# A minibinder for a Cro/C1-type HTH protein from Filimonas

The target is a Cro/C1-type HTH DNA-binding domain-containing protein from Filimonas.

Target sequence: MSAGKAKADRGGRNRQKLSYLKAEFEAERITSWNQVFAFYAVSTIAVDLGIHFHTFQKKVKNNRLFTLDELIRFAENINVDHRIIISFATDQVGVKRKEL

Starting binder: MSKLEEAADYIEKNGSNLETMDLFDEAAKSVESEEELVKAMARIAAAEDDYDPETVALMVADVRLYIAGLDPDEKEDKAKEIRERAKKILEELQ

Predicted starting complex, target first:
Amino acid sequence: MSAGKAKADRGGRNRQKLSYLKAEFEAERITSWNQVFAFYAVSTIAVDLGIHFHTFQKKVKNNRLFTLDELIRFAENINVDHRIIISFATDQVGVKRKEL
Amino acid sequence: MSKLEEAADYIEKNGSNLETMDLFDEAAKSVESEEELVKAMARIAAAEDDYDPETVALMVADVRLYIAGLDPDEKEDKAKEIRERAKKILEELQ
């Protein structure tokens, strides 16, 4: 009820940390989910994506399980081009990319 | 110090990530008090500078159902009950 509105004012999604995360993704310096969690708490991401924490954990351990919608929404949450996030996720599973 | 308090101490020092949250889940299996679980989760959220009572309550319910072998998607009414109790506990801690 009231807690949801208050969190935007009290350090919920730390907007400064998320802007740093965006910059790191755009600079191609993020290569693991644990690096993401330094800026954007693992539990908060799960809540923002609308999935239960342990479901999120499974998907982080096997990025093949993420839906496209979840990856796009993650990109929207940190204001990054979704193609950067999709590439990051596929890199985690060791899928070899062919040049286009 | 309980296993849960030890896990929370470790996470405060090392950060919340997949490995440290797995440790929390294991420690939570031995906890008998929902208040203890709520306190530990609140400490972790505060240490991450991302404290939000709603998020803490969501995580508590998810952990409780997980260690009970229940799917939170199939047990939404139980999850809601746990979240409401967790929020009341958090209010009392303020």

Every structure and outcome here comes from a prediction model, and no binding was measured.

## Binder loops and the target's V42 to F53 stretch

Step 1 is S16F, at a binder loop serine that only grazes target F37 and V42. The variant ranks far better than the start and becomes the best design so far. F16 packs against target F53, and binder M21 gains contact with target V42, while binder L18 trades target F37 for N34. Burying an aromatic ring against another probably drives the gain.

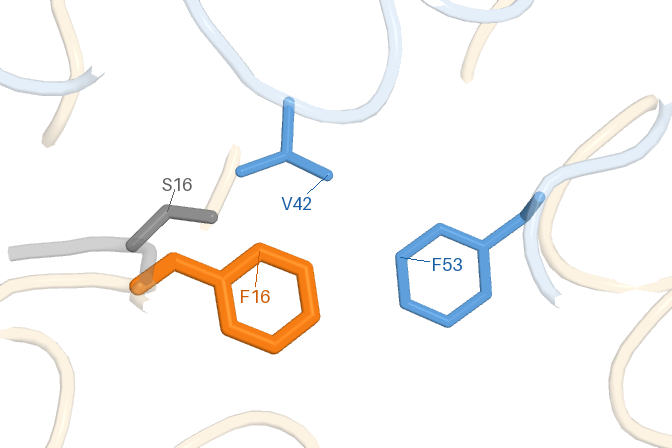
S16F near target V42 and F53, with the old side chain gray, the new one orange and target residues blue. Dashes in these pictures mark polar contacts in a single prediction; the discussion ignores those that don't recur across predictions.

Step 2, D49F, replaces a loop aspartate that lightly brushes target G12 and K17. It is predicted to be severely damaging and is dropped. The model cannot place the binder with confidence, so no contacts are available to explain the loss.

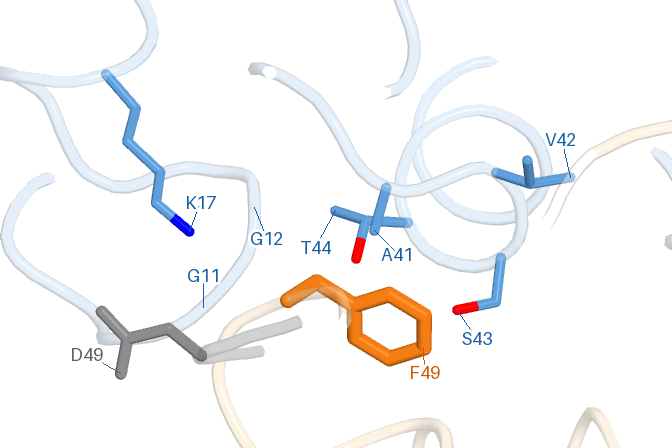
D49F with target G12, K17, S43 and T44.

Step 3 is F16L + K39R + P72E. Binder F16 rests on target F53, K39 in helix 3 has no lasting contact, and loop residue P72 lies against target H52. The combination ranks far worse and is discarded. L16 and E72 keep the same partners and R39 finds none, but contacts with target K17, N34 and S43 disappear elsewhere. No single substitution can be blamed.

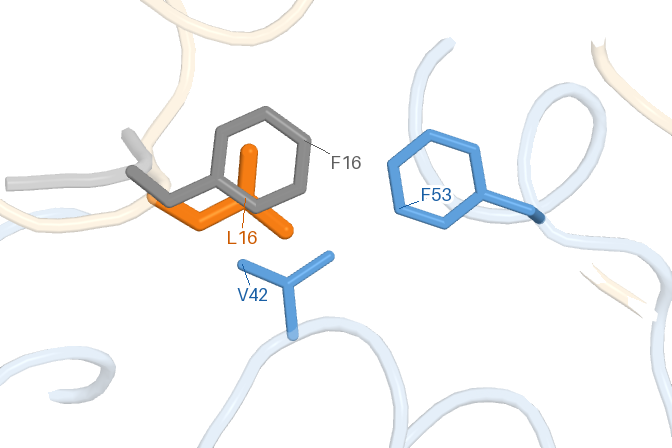
F16L beside target V42 and F53.

In step 4, T55Q lengthens a helix 4 residue that sits against target S43. The substitution is predicted to be tolerated, with essentially no change in rank, and is not kept. Q55 hydrogen-bonds to target S43 and T44 and packs on T44 and V47. Meanwhile, binder D62 shifts its hydrogen bonding from target H54 to H52, and binder E48 loses its backbone bond to target K17. The gains and losses may simply cancel.

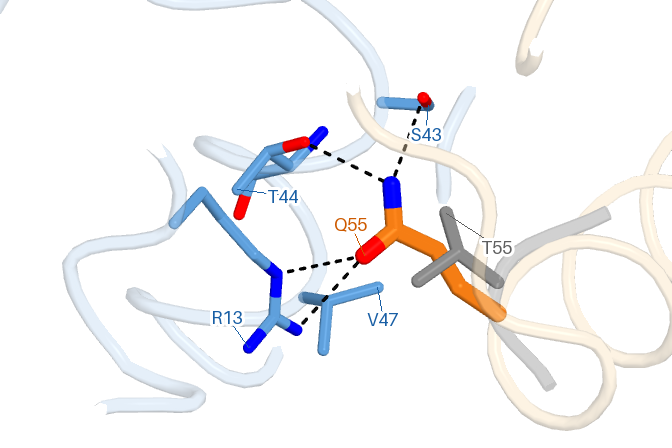
T55Q with target S43, T44 and V47.

Step 5, D49T, returns to the aspartate at the fringe of target G12 and K17. The result is far inferior by the score, so D49 stays. Again no reliable binding arrangement emerges. Since both a small polar and a large aromatic replacement fare badly, this version of the binder may depend on the aspartate's charge or its influence on loop shape.

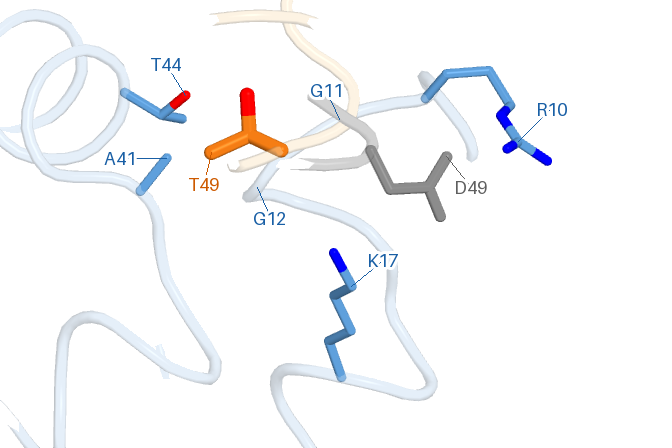
D49T near target G12, K17 and T44.

## The flanks near target N34 and H52

Step 6 is L18V, in helix 2. The leucine packs on target N34 and V60, and its backbone hydrogen-bonds to N34. This variant ranks worse and is set aside. V18 touches only target K61, which suggests that the shorter, β-branched side chain cannot span the same surface.

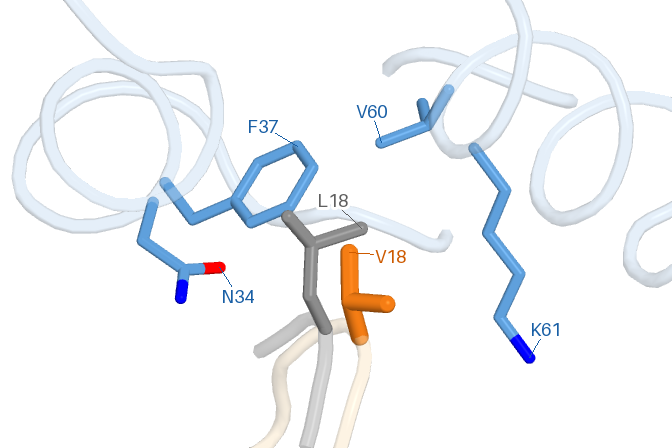
L18V among target N34, F37, V60 and K61.

Step 7, P72N, changes the loop proline lying against target H52. The model predicts it to be strongly damaging, and P72 is retained. N72 has no persistent partner, and contacts with target K17 and S43 are lost, although binder L18 regains target F37. Proline may both supply a surface for the histidine and stiffen its own loop.

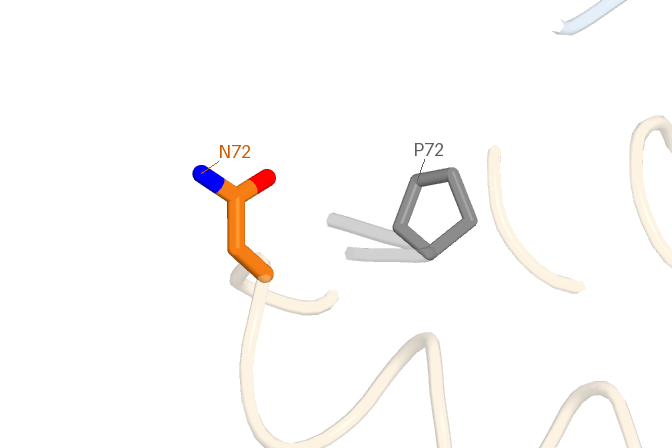
The site of P72N, with no target residue close enough to be drawn.

## The surface around target S43

Step 8 combines F16S + M21W + D49F. Binder F16 contacts target F53, M21 in helix 2 packs among target F37, V42, F53 and Q57, and D49 skims target G12 and K17. Together the substitutions are superior by the score, giving a new best design so far.

The binder shifts on the target. S16 now packs on target A41, forms a backbone-to-backbone hydrogen bond with V42 and hydrogen-bonds to S43. W21 lies against target S43 and F53, and F49 against S43 and T44. Binder N17 and L18 leave target N34 for F37.

One reading is that W21 takes over the aromatic contact with target F53, freeing position 16 for polar bonds. The credit belongs to the set, however. D49F alone was damaging in step 2, so its effect evidently depends on the surrounding residues.

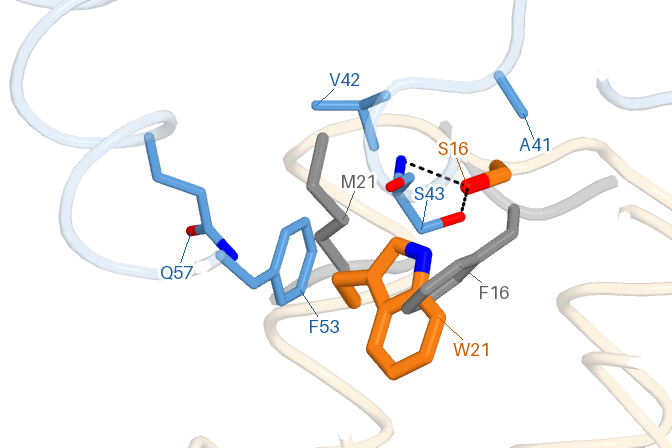
M21W and F16S with target A41, V42, S43, F53 and Q57.

## Binder helices 3 to 5

Step 9 is A46F + A47S + Y66E. In helix 3, the backbone of A46 hydrogen-bonds to target R10, and A47 grazes target R10 and G11. Y66 in helix 4 packs on target H54. The variant is inferior by the score and is not carried forward. F46 makes no stable contact, S47 only brushes target R10, and E66 still touches target H54. Losing either the backbone bond or the tyrosine ring could contribute.

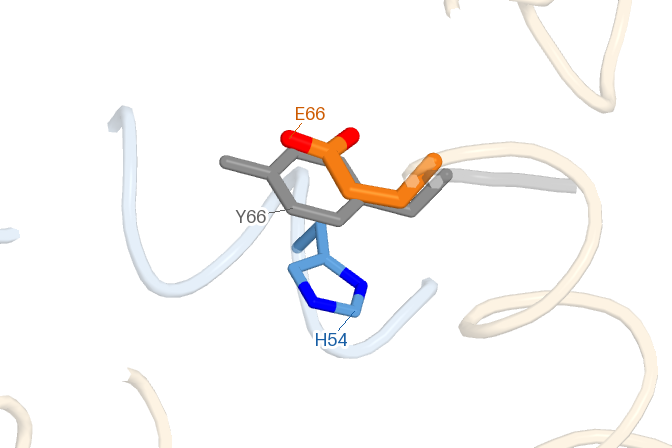
Y66E beside target H54.

Step 10, K78L, alters a helix 5 lysine with no consistent target contact. It ranks far worse and is rejected. L78 has no partner either, but the backbone hydrogen bond between binder E48 and target G12 disappears. The effect is presumably indirect, and the contacts do not explain its size.

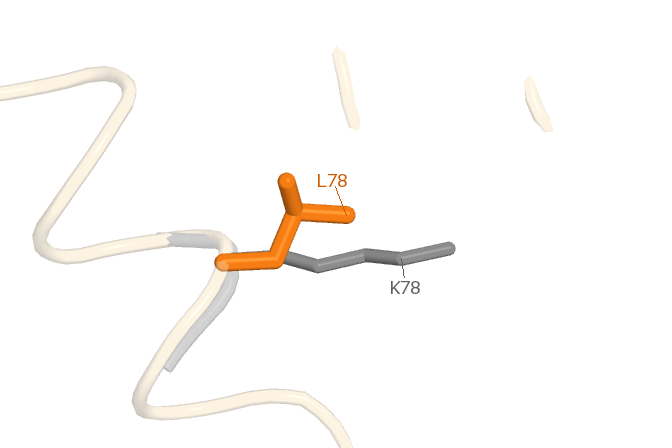
The site of K78L, with no target residue within drawing range.

Step 11 is A45G, at a helix 3 alanine that also lacks a regular target partner. This substitution is predicted to be advantageous and joins the best design so far. G45 makes no steady contact, and binder L18 loses its contact with target K61. Glycine usually destabilizes helices, though here it might let the end of helix 3 adjust. The contacts leave the gain unexplained.

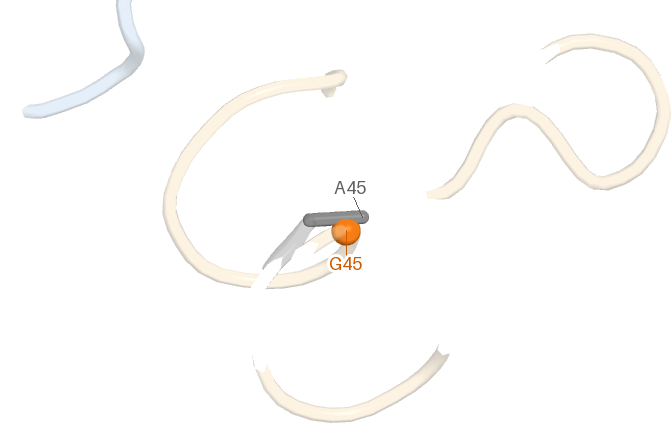
The site of A45G, with no target residue near enough to show.

## The patches around target T44, F37 and H54

Step 12 is F49M + Y66A + P72E. Binder F49 now covers target S43, T44 and V47, while Y66 rests on target H54 and P72 on target H52. The prediction is that the set is heavily damaging, and it is dropped. M49 reaches only target T44, A66 still touches target H54, and E72 loses hold of target H52. The neighboring binder D73 also loses its hydrogen bond to that histidine. Thinner packing at several sites is a plausible cause, though their shares cannot be separated.

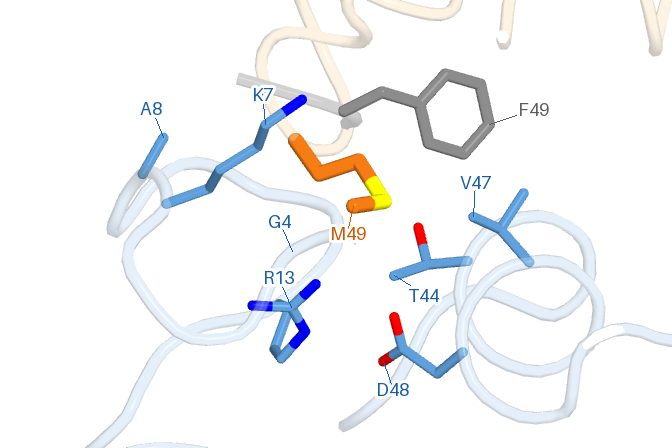
F49M near target K7, T44 and V47.

Step 13 is N17L + L18Q + M59N. Loop residue N17 packs on target F37, L18 on target F37 and Q57, and M59 in helix 4 on target F53. The design ranks far worse and is abandoned. Its placement on the target is too uncertain to read contacts from. Putting polar amides at positions 18 and 59 may deprive the target's phenylalanines of nonpolar cover, but N17L could also contribute.

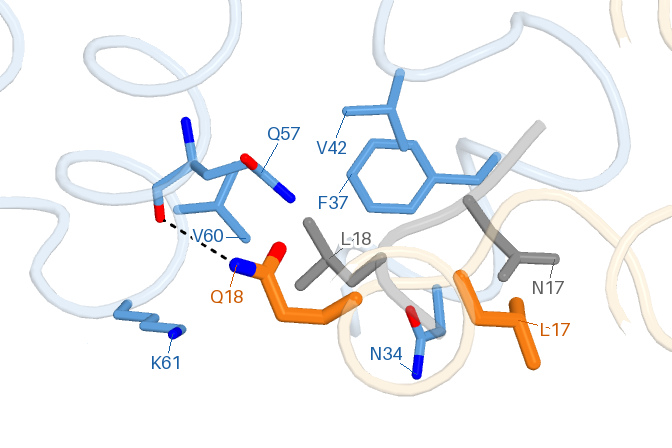
L18Q and N17L with target F37, Q57 and V60.

Step 14, D62I, changes a helix 4 aspartate that packs along target H52, F53 and H54. It hydrogen-bonds to the backbone of F53 and H54 and to the H54 side chain. By the score the variant is far inferior, so D62 remains. The binder adopts a different pose, with I62 against target G50, I51 and H52. An isoleucine side chain cannot accept hydrogen bonds, so the original arrangement probably loses a polar anchor.

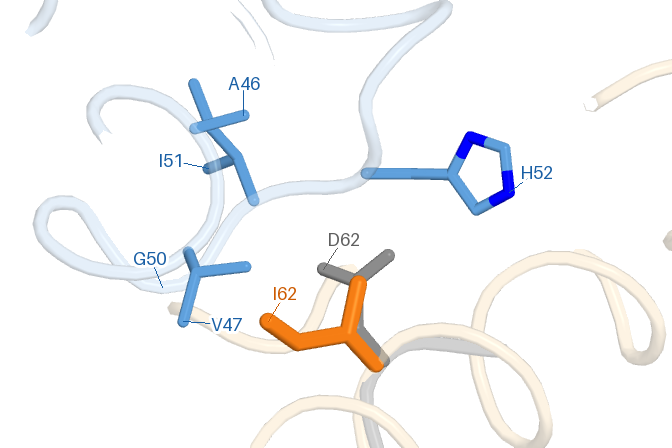
D62I with target G50, I51 and H52.

Step 15 makes Y66E alone, replacing the tyrosine that lies against target H54. It ranks worse, and the tyrosine is kept. E66 still touches the histidine, and binder L18 regains target K61. A broad ring probably covers target H54 better than a flexible acid does, which may also account for some of the loss in step 9.

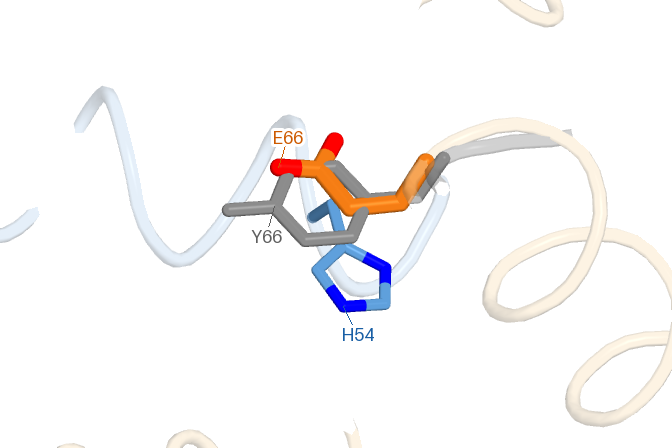
Y66E against target H54.

## The binder loop before helix 2

Step 16 is S16I. The serine packs on target A41, bonds backbone to backbone with V42 and hydrogen-bonds to S43. The substitution is predicted to be very damaging and is discarded. The model finds no dependable docking for it. With W21 and F49 present, this site seems to need a small hydroxyl-bearing residue, even though phenylalanine suited the earlier arrangement.

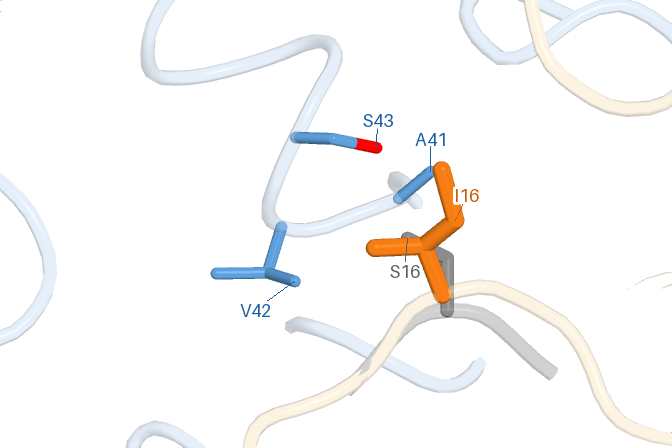
S16I with target A41, V42 and S43.

Step 17, N17Y, enlarges the asparagine that rests on target F37. The variant ranks far worse and is not adopted. Y17 packs on target F37 and A38, and binder V63 gains contact with target H54. These added contacts do not explain the decline, although a bulky ring might strain the loop.

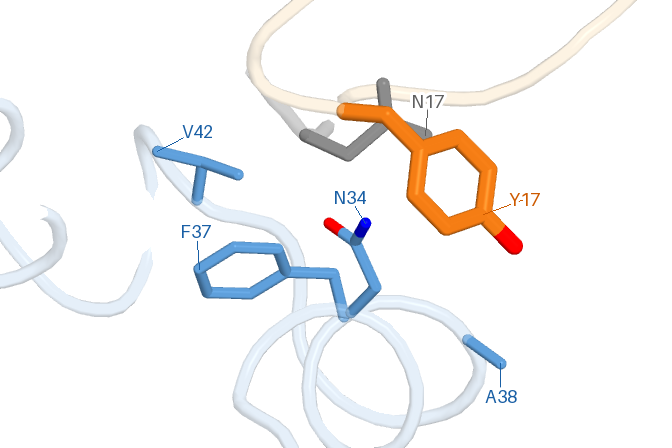
N17Y near target F37 and A38.

## What this target wants from a binder

The best design overall comes from step 11 and differs from the start by M21W + A45G + D49F, with position 16 back at serine. It ranks far better than the start, and its interface is predicted with confidence.

Final binder: MSKLEEAADYIEKNGSNLETWDLFDEAAKSVESEEELVKAMARIGAAEFDYDPETVALMVADVRLYIAGLDPDEKEDKAKEIRERAKKILEELQ

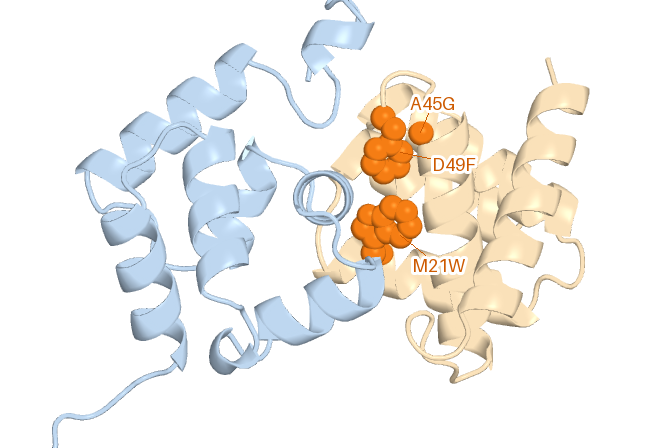
The final complex, with the target pale blue, the binder pale orange and side chains that differ from the start as orange spheres.

The predictions favor nonpolar cover for the target's exposed phenylalanines, with binder W21 and M59 on target F53 and binder L18 on target F37. Around target A41 to V47, they favor a small hydrogen-bonding serine at binder position 16 together with an aromatic ring at 49. That pairing was seen to work only alongside W21.

At target H52 to H54, the preferred binder residues are a hydrogen-bond-accepting aspartate at 62, an aromatic tyrosine at 66 and a proline at 72. Binder D25 and D73 add hydrogen bonds to the histidines, though neither was varied. Away from direct contact, the predictions favor glycine at 45 and lysine at 78, for unclear reasons.

The models argue against isoleucine at binder positions 16 or 62, tyrosine at 17, valine at 18, glutamate at 66 and replacing the proline at 72. They also caution against changing position 49 in isolation from 16 and 21, and against assuming that extra contacts will improve predicted binding.